User: How can a small helical protein grip a site made largely of loops, where greasy side chains lie among charges and backbone groups that water can satisfy just as well? The target is dUTP diphosphatase from the endosymbiont GvMRE of Glomus versiforme.

Target sequence: MISLETWRMIQDKQKELDQRIYQQAQVDWKWRSFANAKRLKLNILIEISEFANELKTFKIWHKKGEINQTKAQVELVDCLCFFLGLWNIYQIDFTNYQFFFPAEKKDFNDLLTQFFSQSEKLTILKKTRKLSKKAQQTYYDWLQIFSEITLKLQMNEKKLLDVYNKKNKINQQRVIRGY

Starting minibinder, 73 residues: QRVNLSRYLPPAGIDRLRRRLARGDEIAARFLADAVSDIRVRLGLPPLTEEQKAEIRNAAPDRTFEVGLAFLQ

This is the structural model for those sequences.
């Protein structure tokens, strides 16, 4: 279970990092723009593909029990980083977010299919403004699937924070170095 | 005084958790152990040790929920 305090801390750290990257990149679009929202949504889909490739559960020749938990956890957090980019563009708040423990057991292929489907459903706007409640629900639904995946990867709050903080530190150092 | 778990988890999620615990679901037991540890920290108590988490995970399926809640006393 991930606390509201932890979600807000991760959100704020990711916003700080993303703003530093934006300032350095000298791109021709504004940080809170449709161009950036499209870019971030595509990055989420790409990172889910990298996560799926690390799990290998959809590959017919791959044997069960060969999942590298550590690499899978890192790839999963990369998905979260780009998702929080979109979240922060639309200034969504975690106050109304709730995790619902799932009624049914799901395998990784079911979870991956849902993760792709829910990522495609993330609402983005041509003119940046506050999302409607229905549009915000697409983001809460994404977090529901993400959180179900963390259960299957045995990622508790401490583990999620540890992985995120290591990733954020690496990315902050890349900004300082210029790469 | 009893800690109200519904302050930390949605009631429908608690019902689902209890049903899967009663079936001996290992993921449900691990979630409960971690959730109880997190709630303890929010209450200013020490987190559960790995031995205490194992006590919850290794409890009989019909007892696991109550064993977990006992750590919130």

Expert: It has to cover nonpolar surface while compensating any polar groups it strips of water. All structures and binding outcomes here are computed predictions, not measurements.

Initially, Phe31 on the binder's second helix lies against target Met1, Phe99, Phe101 and Leu151. From the first helix, Arg16 and Arg20 hydrogen-bond to the target backbone at Phe101 and Pro102, respectively.

User: What does changing the binder's aspartate 38 to serine do?

Expert: It is predicted to improve binding, and Ser38 is carried forward. Asp38, on the second helix, sits near the like charge of target Glu157. Serine only grazes that residue and target Met1 and Ser3, so the gain probably reflects relief from repulsion.

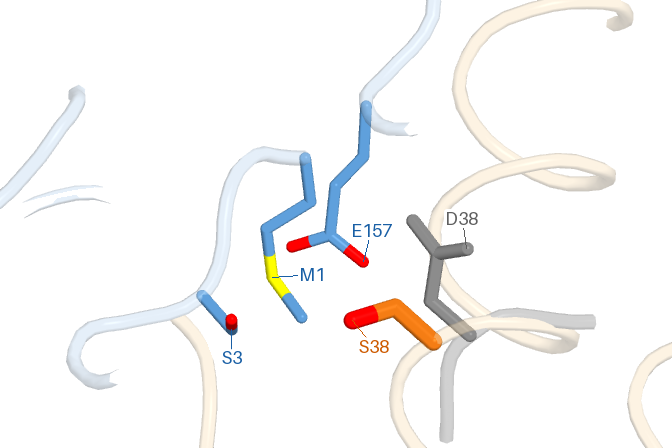
Aspartate 38 to serine beside target Met1, Ser3 and Glu157, with the old side chain gray, the new one orange and target residues blue. Each close-up shows one of several predicted models, with close polar atoms joined by dashes; the discussion ignores those that don't recur across predictions.

User: What about serine 38 to threonine with arginine 42 to alanine?

Expert: This variant is a much poorer predicted binder than the best design so far. It has no reliable modelled placement, so its contacts are unknown. Removing Arg42's contact with target Ser3 could matter, as could branching at binder position 38.

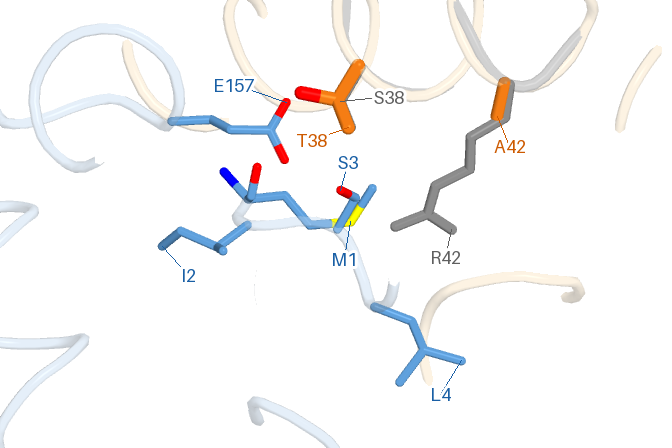
Serine 38 to threonine and arginine 42 to alanine, overlaid on the earlier pose near target Met1, Ser3 and Glu157.

User: And arginine 16 to lysine with arginine 20 to aspartate?

Expert: The predicted effect is strongly negative, and no convincing complex emerges. Both arginines normally lie against target Phe101 and donate hydrogen bonds to its loop. Lysine keeps the charge without the broad guanidinium group, while aspartate is short and cannot donate such bonds. Either might loosen the grip.

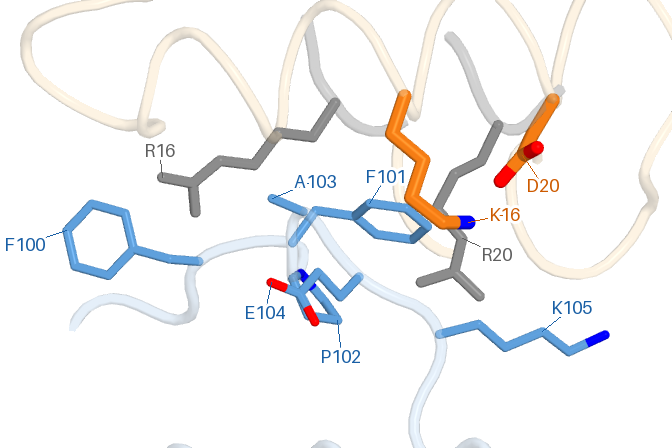
Arginine 16 to lysine and arginine 20 to aspartate, with the target loop from Phe100 to Lys105.

User: How does glycine 13 to serine fare with phenylalanine 31 to isoleucine?

Expert: The pair is predicted to impair binding severely, leaving the binder's position uncertain. Gly13, on the first helix, only skims target Phe101, whereas Phe31 fills a hydrophobic patch. A smaller, branched isoleucine may cover that patch badly, though the serine could also contribute.

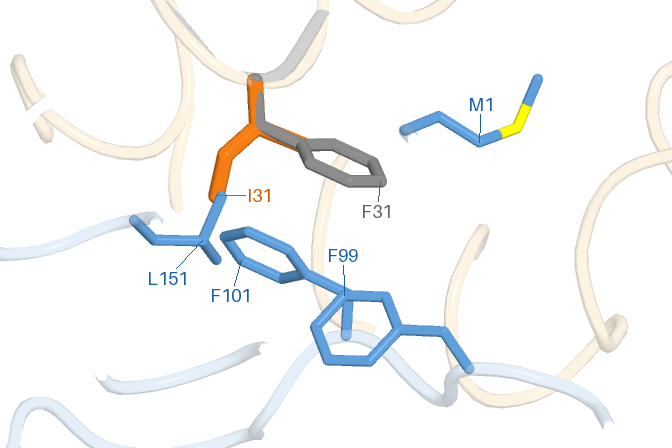
Phenylalanine 31 to isoleucine, overlaid on the earlier pose among target Met1, Phe99, Phe101 and Leu151.

User: What happens with leucine 9 to tryptophan and serine 38 to tyrosine?

Expert: The result is a far poorer predicted binder, without a dependable pose. Leu9, in a binder loop, rests on target Met1, which Ser38 also brushes. Two large aromatic groups may crowd that area.

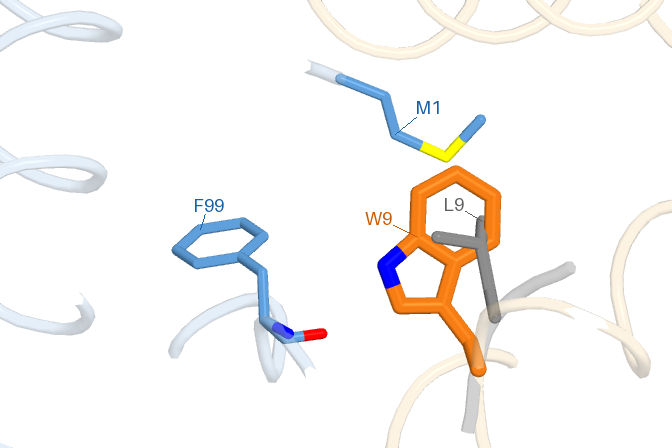
Leucine 9 to tryptophan, overlaid on the earlier pose beside target Met1 and Phe99.

User: And glycine 13 to asparagine with arginine 30 to tyrosine?

Expert: The predicted effect is positive, and both changes join Ser38. Where glycine offers almost nothing, Asn13 hydrogen-bonds to the backbone of target Phe99 and Phe101 and contacts Phe100 and Phe101. Its amide can both donate and accept, which suits exposed backbone.

Tyr30 keeps arginine's contact with target Gln154, bonds to that residue's backbone and reaches Leu151. Binder Asp34 gains a backbone bond to target Met1, while a few packing contacts elsewhere disappear. Neither change can take sole credit.

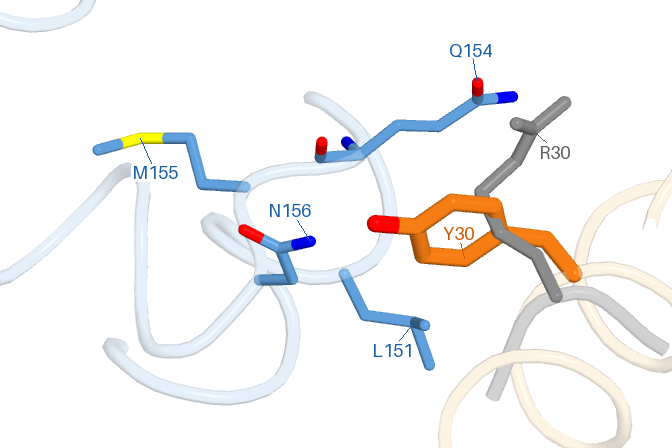
Arginine 30 to tyrosine, with target Leu151, Gln154, Met155 and Asn156.

User: What about leucine 17 to isoleucine with isoleucine 27 to glutamate?

Expert: This variant is a better predicted binder and becomes the best design so far. Position 17, on the first helix, touches target Phe101 either way. On the second helix, Glu27 retains isoleucine's contact with target Leu151, adds one with Lys105 and forms a salt bridge to Lys152. Binder Glu26 also pairs with target Lys105, although Tyr30 loses its Leu151 contact. Matching the lysines' charge is a plausible explanation, but the changes are not separated.

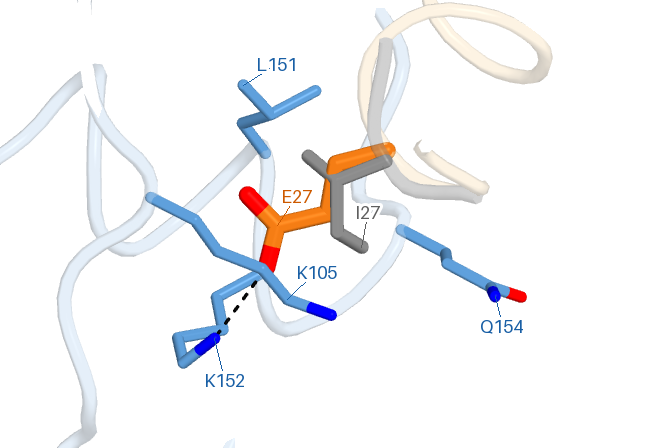
Isoleucine 27 to glutamate, with target Lys105, Leu151, Lys152 and Gln154.

User: How about asparagine 13 to glycine with tyrosine 30 to methionine?

Expert: Together they are predicted to impair binding greatly. Met30 lies against target Leu151 and Gln154 but lacks tyrosine's backbone bond, and Gly13 gives up the bonds to target Phe99 and Phe101. Nonpolar contact apparently cannot make up for these combined losses.

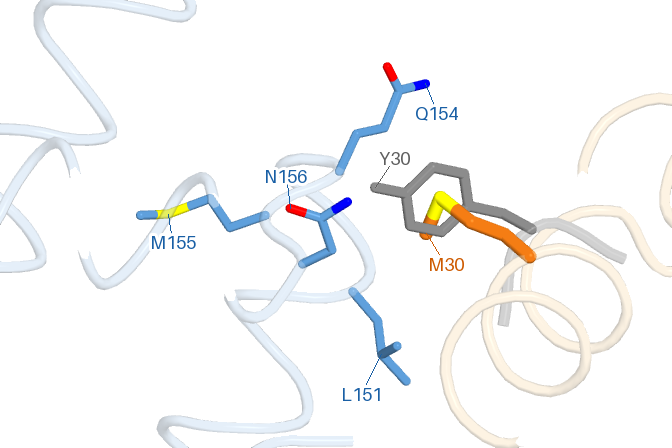
Tyrosine 30 to methionine, with target Leu151, Gln154, Met155 and Asn156.

User: What follows from glutamate 27 to aspartate with serine 38 to aspartate?

Expert: The predicted effect is negative. The shorter Asp27 still reaches target Leu151 and Lys152, but not Lys105, and binder Glu26 loses its bridge to that lysine too. Asp38, like the serine, only brushes target Met1. Reduced reach may be responsible, or the return of a charge disfavored earlier.

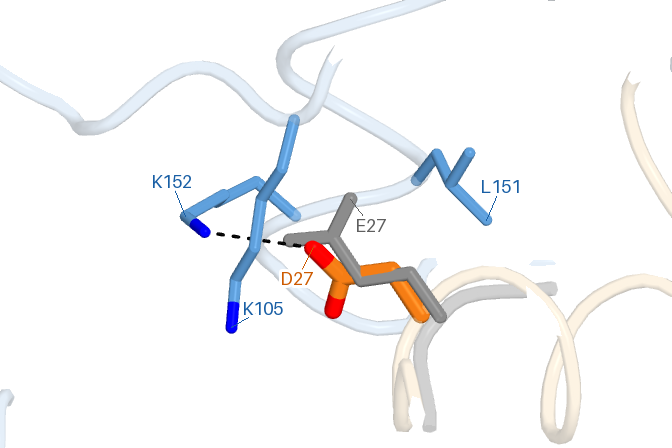
Glutamate 27 to aspartate, with target Lys105, Leu151 and Lys152.

User: And glutamate 26 to glutamine with glutamate 27 to isoleucine?

Expert: That makes a much poorer predicted binder. Gln26 has no lasting partner and Ile27 touches only target Leu151, so the salt bridges to target Lys105 and Lys152 are gone. Binder Asp25 and Tyr30 pick up contacts, seemingly too little to replace the charge pairs.

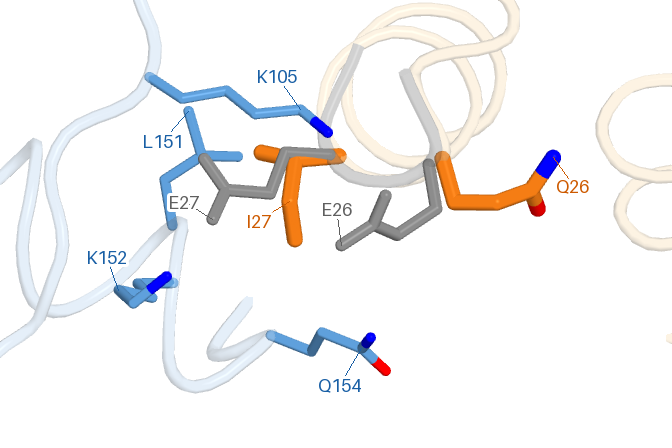
Glutamate 26 to glutamine and glutamate 27 to isoleucine, near target Lys105, Leu151 and Lys152.

User: What does leucine 9 to methionine do with asparagine 13 to tryptophan?

Expert: The predicted effect is sharply negative, with no trustworthy docked arrangement. Tryptophan is bulky and cannot reproduce asparagine's paired backbone bonds. It seems the likelier cause, though replacing Leu9 against target Met1 may also cost something.

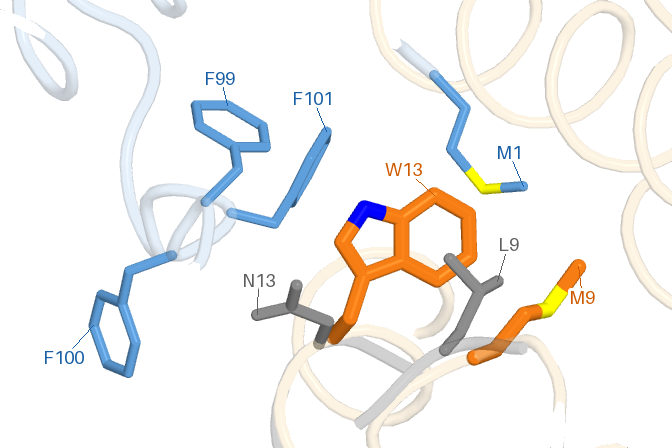
Leucine 9 to methionine and asparagine 13 to tryptophan, overlaid on the earlier pose near target Met1, Phe99, Phe100 and Phe101.

User: What about leucine 21 to alanine with aspartate 34 to glutamate?

Expert: These are predicted to improve binding, and both are kept. Position 21, on the first helix, has no consistent target contact before or after. Glu34 rests against target Asn156, giving up aspartate's hydrogen bonds to that residue and Met1. Binder Tyr30 regains target Leu151, while binder Arg20 and Arg23 lose contacts with target Ala103. The contacts do not readily explain the gain.

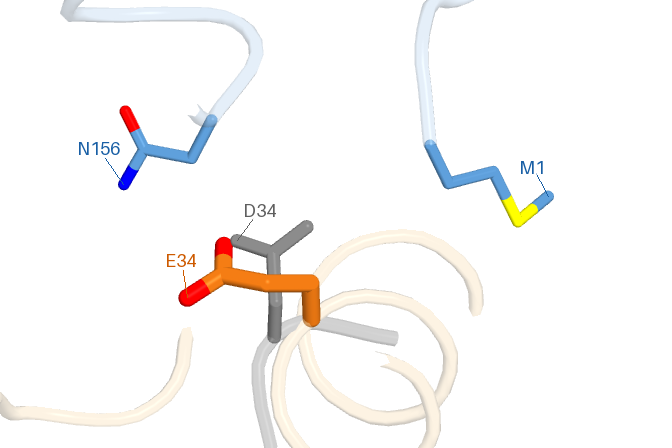
Aspartate 34 to glutamate, with target Met1 and Asn156.

User: And serine 38 to glycine?

Expert: The predicted effect is about neutral, so Ser38 stays. Only a faint contact with target Met1 disappears. This supports the idea that serine's advantage over aspartate comes from removing the acid.

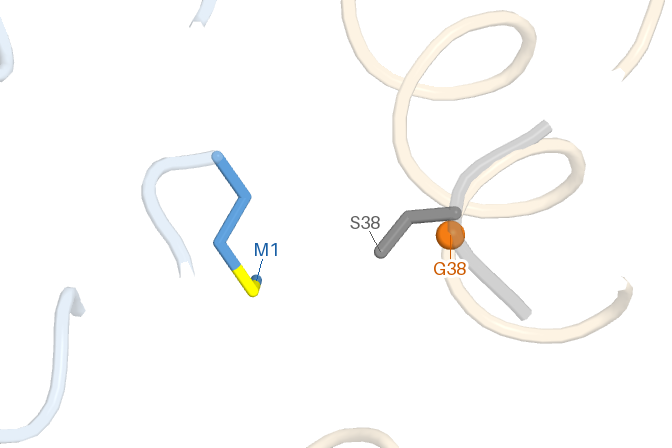
Serine 38 to glycine, beside target Met1.

User: How does arginine 20 to glutamate fare?

Expert: It is predicted to impair binding heavily. Arg20 lies along target Phe101 and Lys105 and bonds to the Pro102 backbone, whereas glutamate merely skims Phe101. The salt bridges from binder Arg23 to target Glu104 and from binder Glu26 to target Lys105 also vanish, although binder Asp25 now pairs with that lysine. This single change shows the position's importance, and suggests that arginine also helps align its neighbors with the loop.

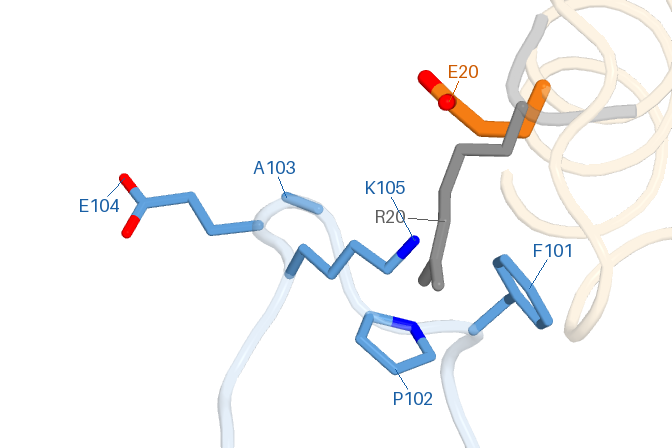
Arginine 20 to glutamate, with the target loop from Phe101 to Lys105.

User: What about arginine 20 to glutamine with arginine 23 to lysine?

Expert: This variant is a far poorer predicted binder. Gln20 keeps contact with target Phe101 but misses the Pro102 backbone, and Lys23 does not maintain the bridge to target Glu104. Binder Glu26 and Glu27 again lose target Lys105. Simply avoiding negative charge at position 20 appears insufficient, though Lys23 may share the blame.

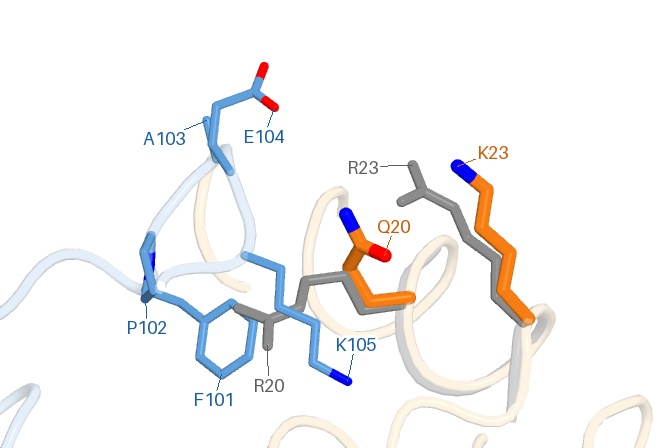
Arginine 20 to glutamine and arginine 23 to lysine, with the target loop from Phe101 to Lys105.

User: And asparagine 13 to methionine with glutamate 34 to asparagine?

Expert: The predicted effect is strongly negative. The binder shifts position, and neither new residue holds a stable contact. Asn13's backbone bonds and Glu34's contact with target Asn156 are both lost. Methionine has no side-chain amide, so losing that anchor may underlie the shift, but the changes come together.

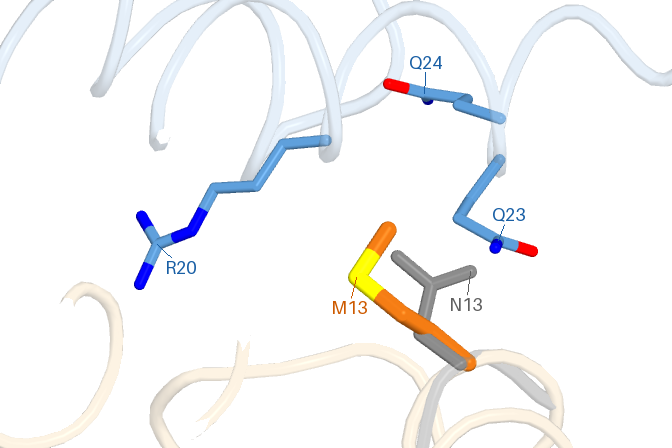
Asparagine 13 to methionine, with the old binder overlaid on the new pose near the target's Arg20, Gln23 and Gln24.

User: Which design is best overall?

Expert: The one carrying Asn13, Ile17, Ala21, Glu27, Tyr30, Glu34 and Ser38. It is a far better predicted binder than the start, with a confidently modelled interface.

Final sequence: QRVNLSRYLPPANIDRIRRRAARGDEEAAYFLAEAVSSIRVRLGLPPLTEEQKAEIRNAAPDRTFEVGLAFLQ

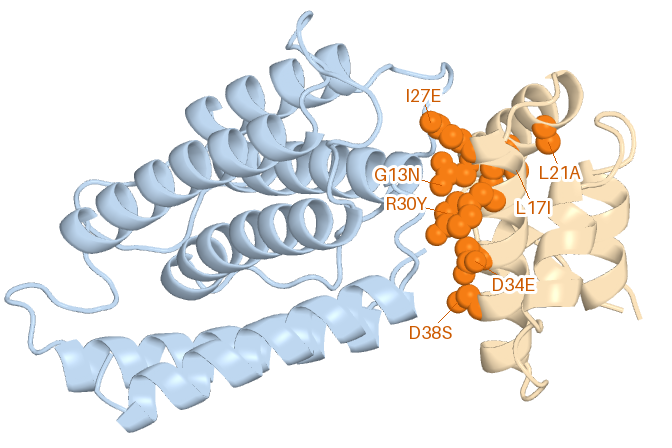
The final complex, with the target pale blue, the binder pale orange and side chains that differ from the start as orange spheres.

User: What does this target want from a binder?

Expert: The predictions favor a hydrophobic center surrounded by backbone hydrogen bonds and matched charges. At the center, the binder's aromatic Phe31 covers target Met1, Phe99, Phe101 and Leu151, with nonpolar Ile17 and Ala28 alongside.

Around it, they favor side chains that can bond to exposed backbone: a compact amide at binder position 13 and arginines at 16 and 20 for target Phe99 through Pro102, and tyrosine at 30 for target Gln154 and Asn156. At the rim, binder glutamates 26 and 27 meet target Lys105 and Lys152, and binder Arg23 meets target Glu104.

They disfavor replacing the binder's Arg20, Asn13 or Phe31, shortening Glu27, neutralizing both rim glutamates, or adding bulk near target Met1. Binder position 38 does best small and uncharged. Only positions 20 and 38 are changed alone, so the other preferences are inferences from paired changes and modelled contacts.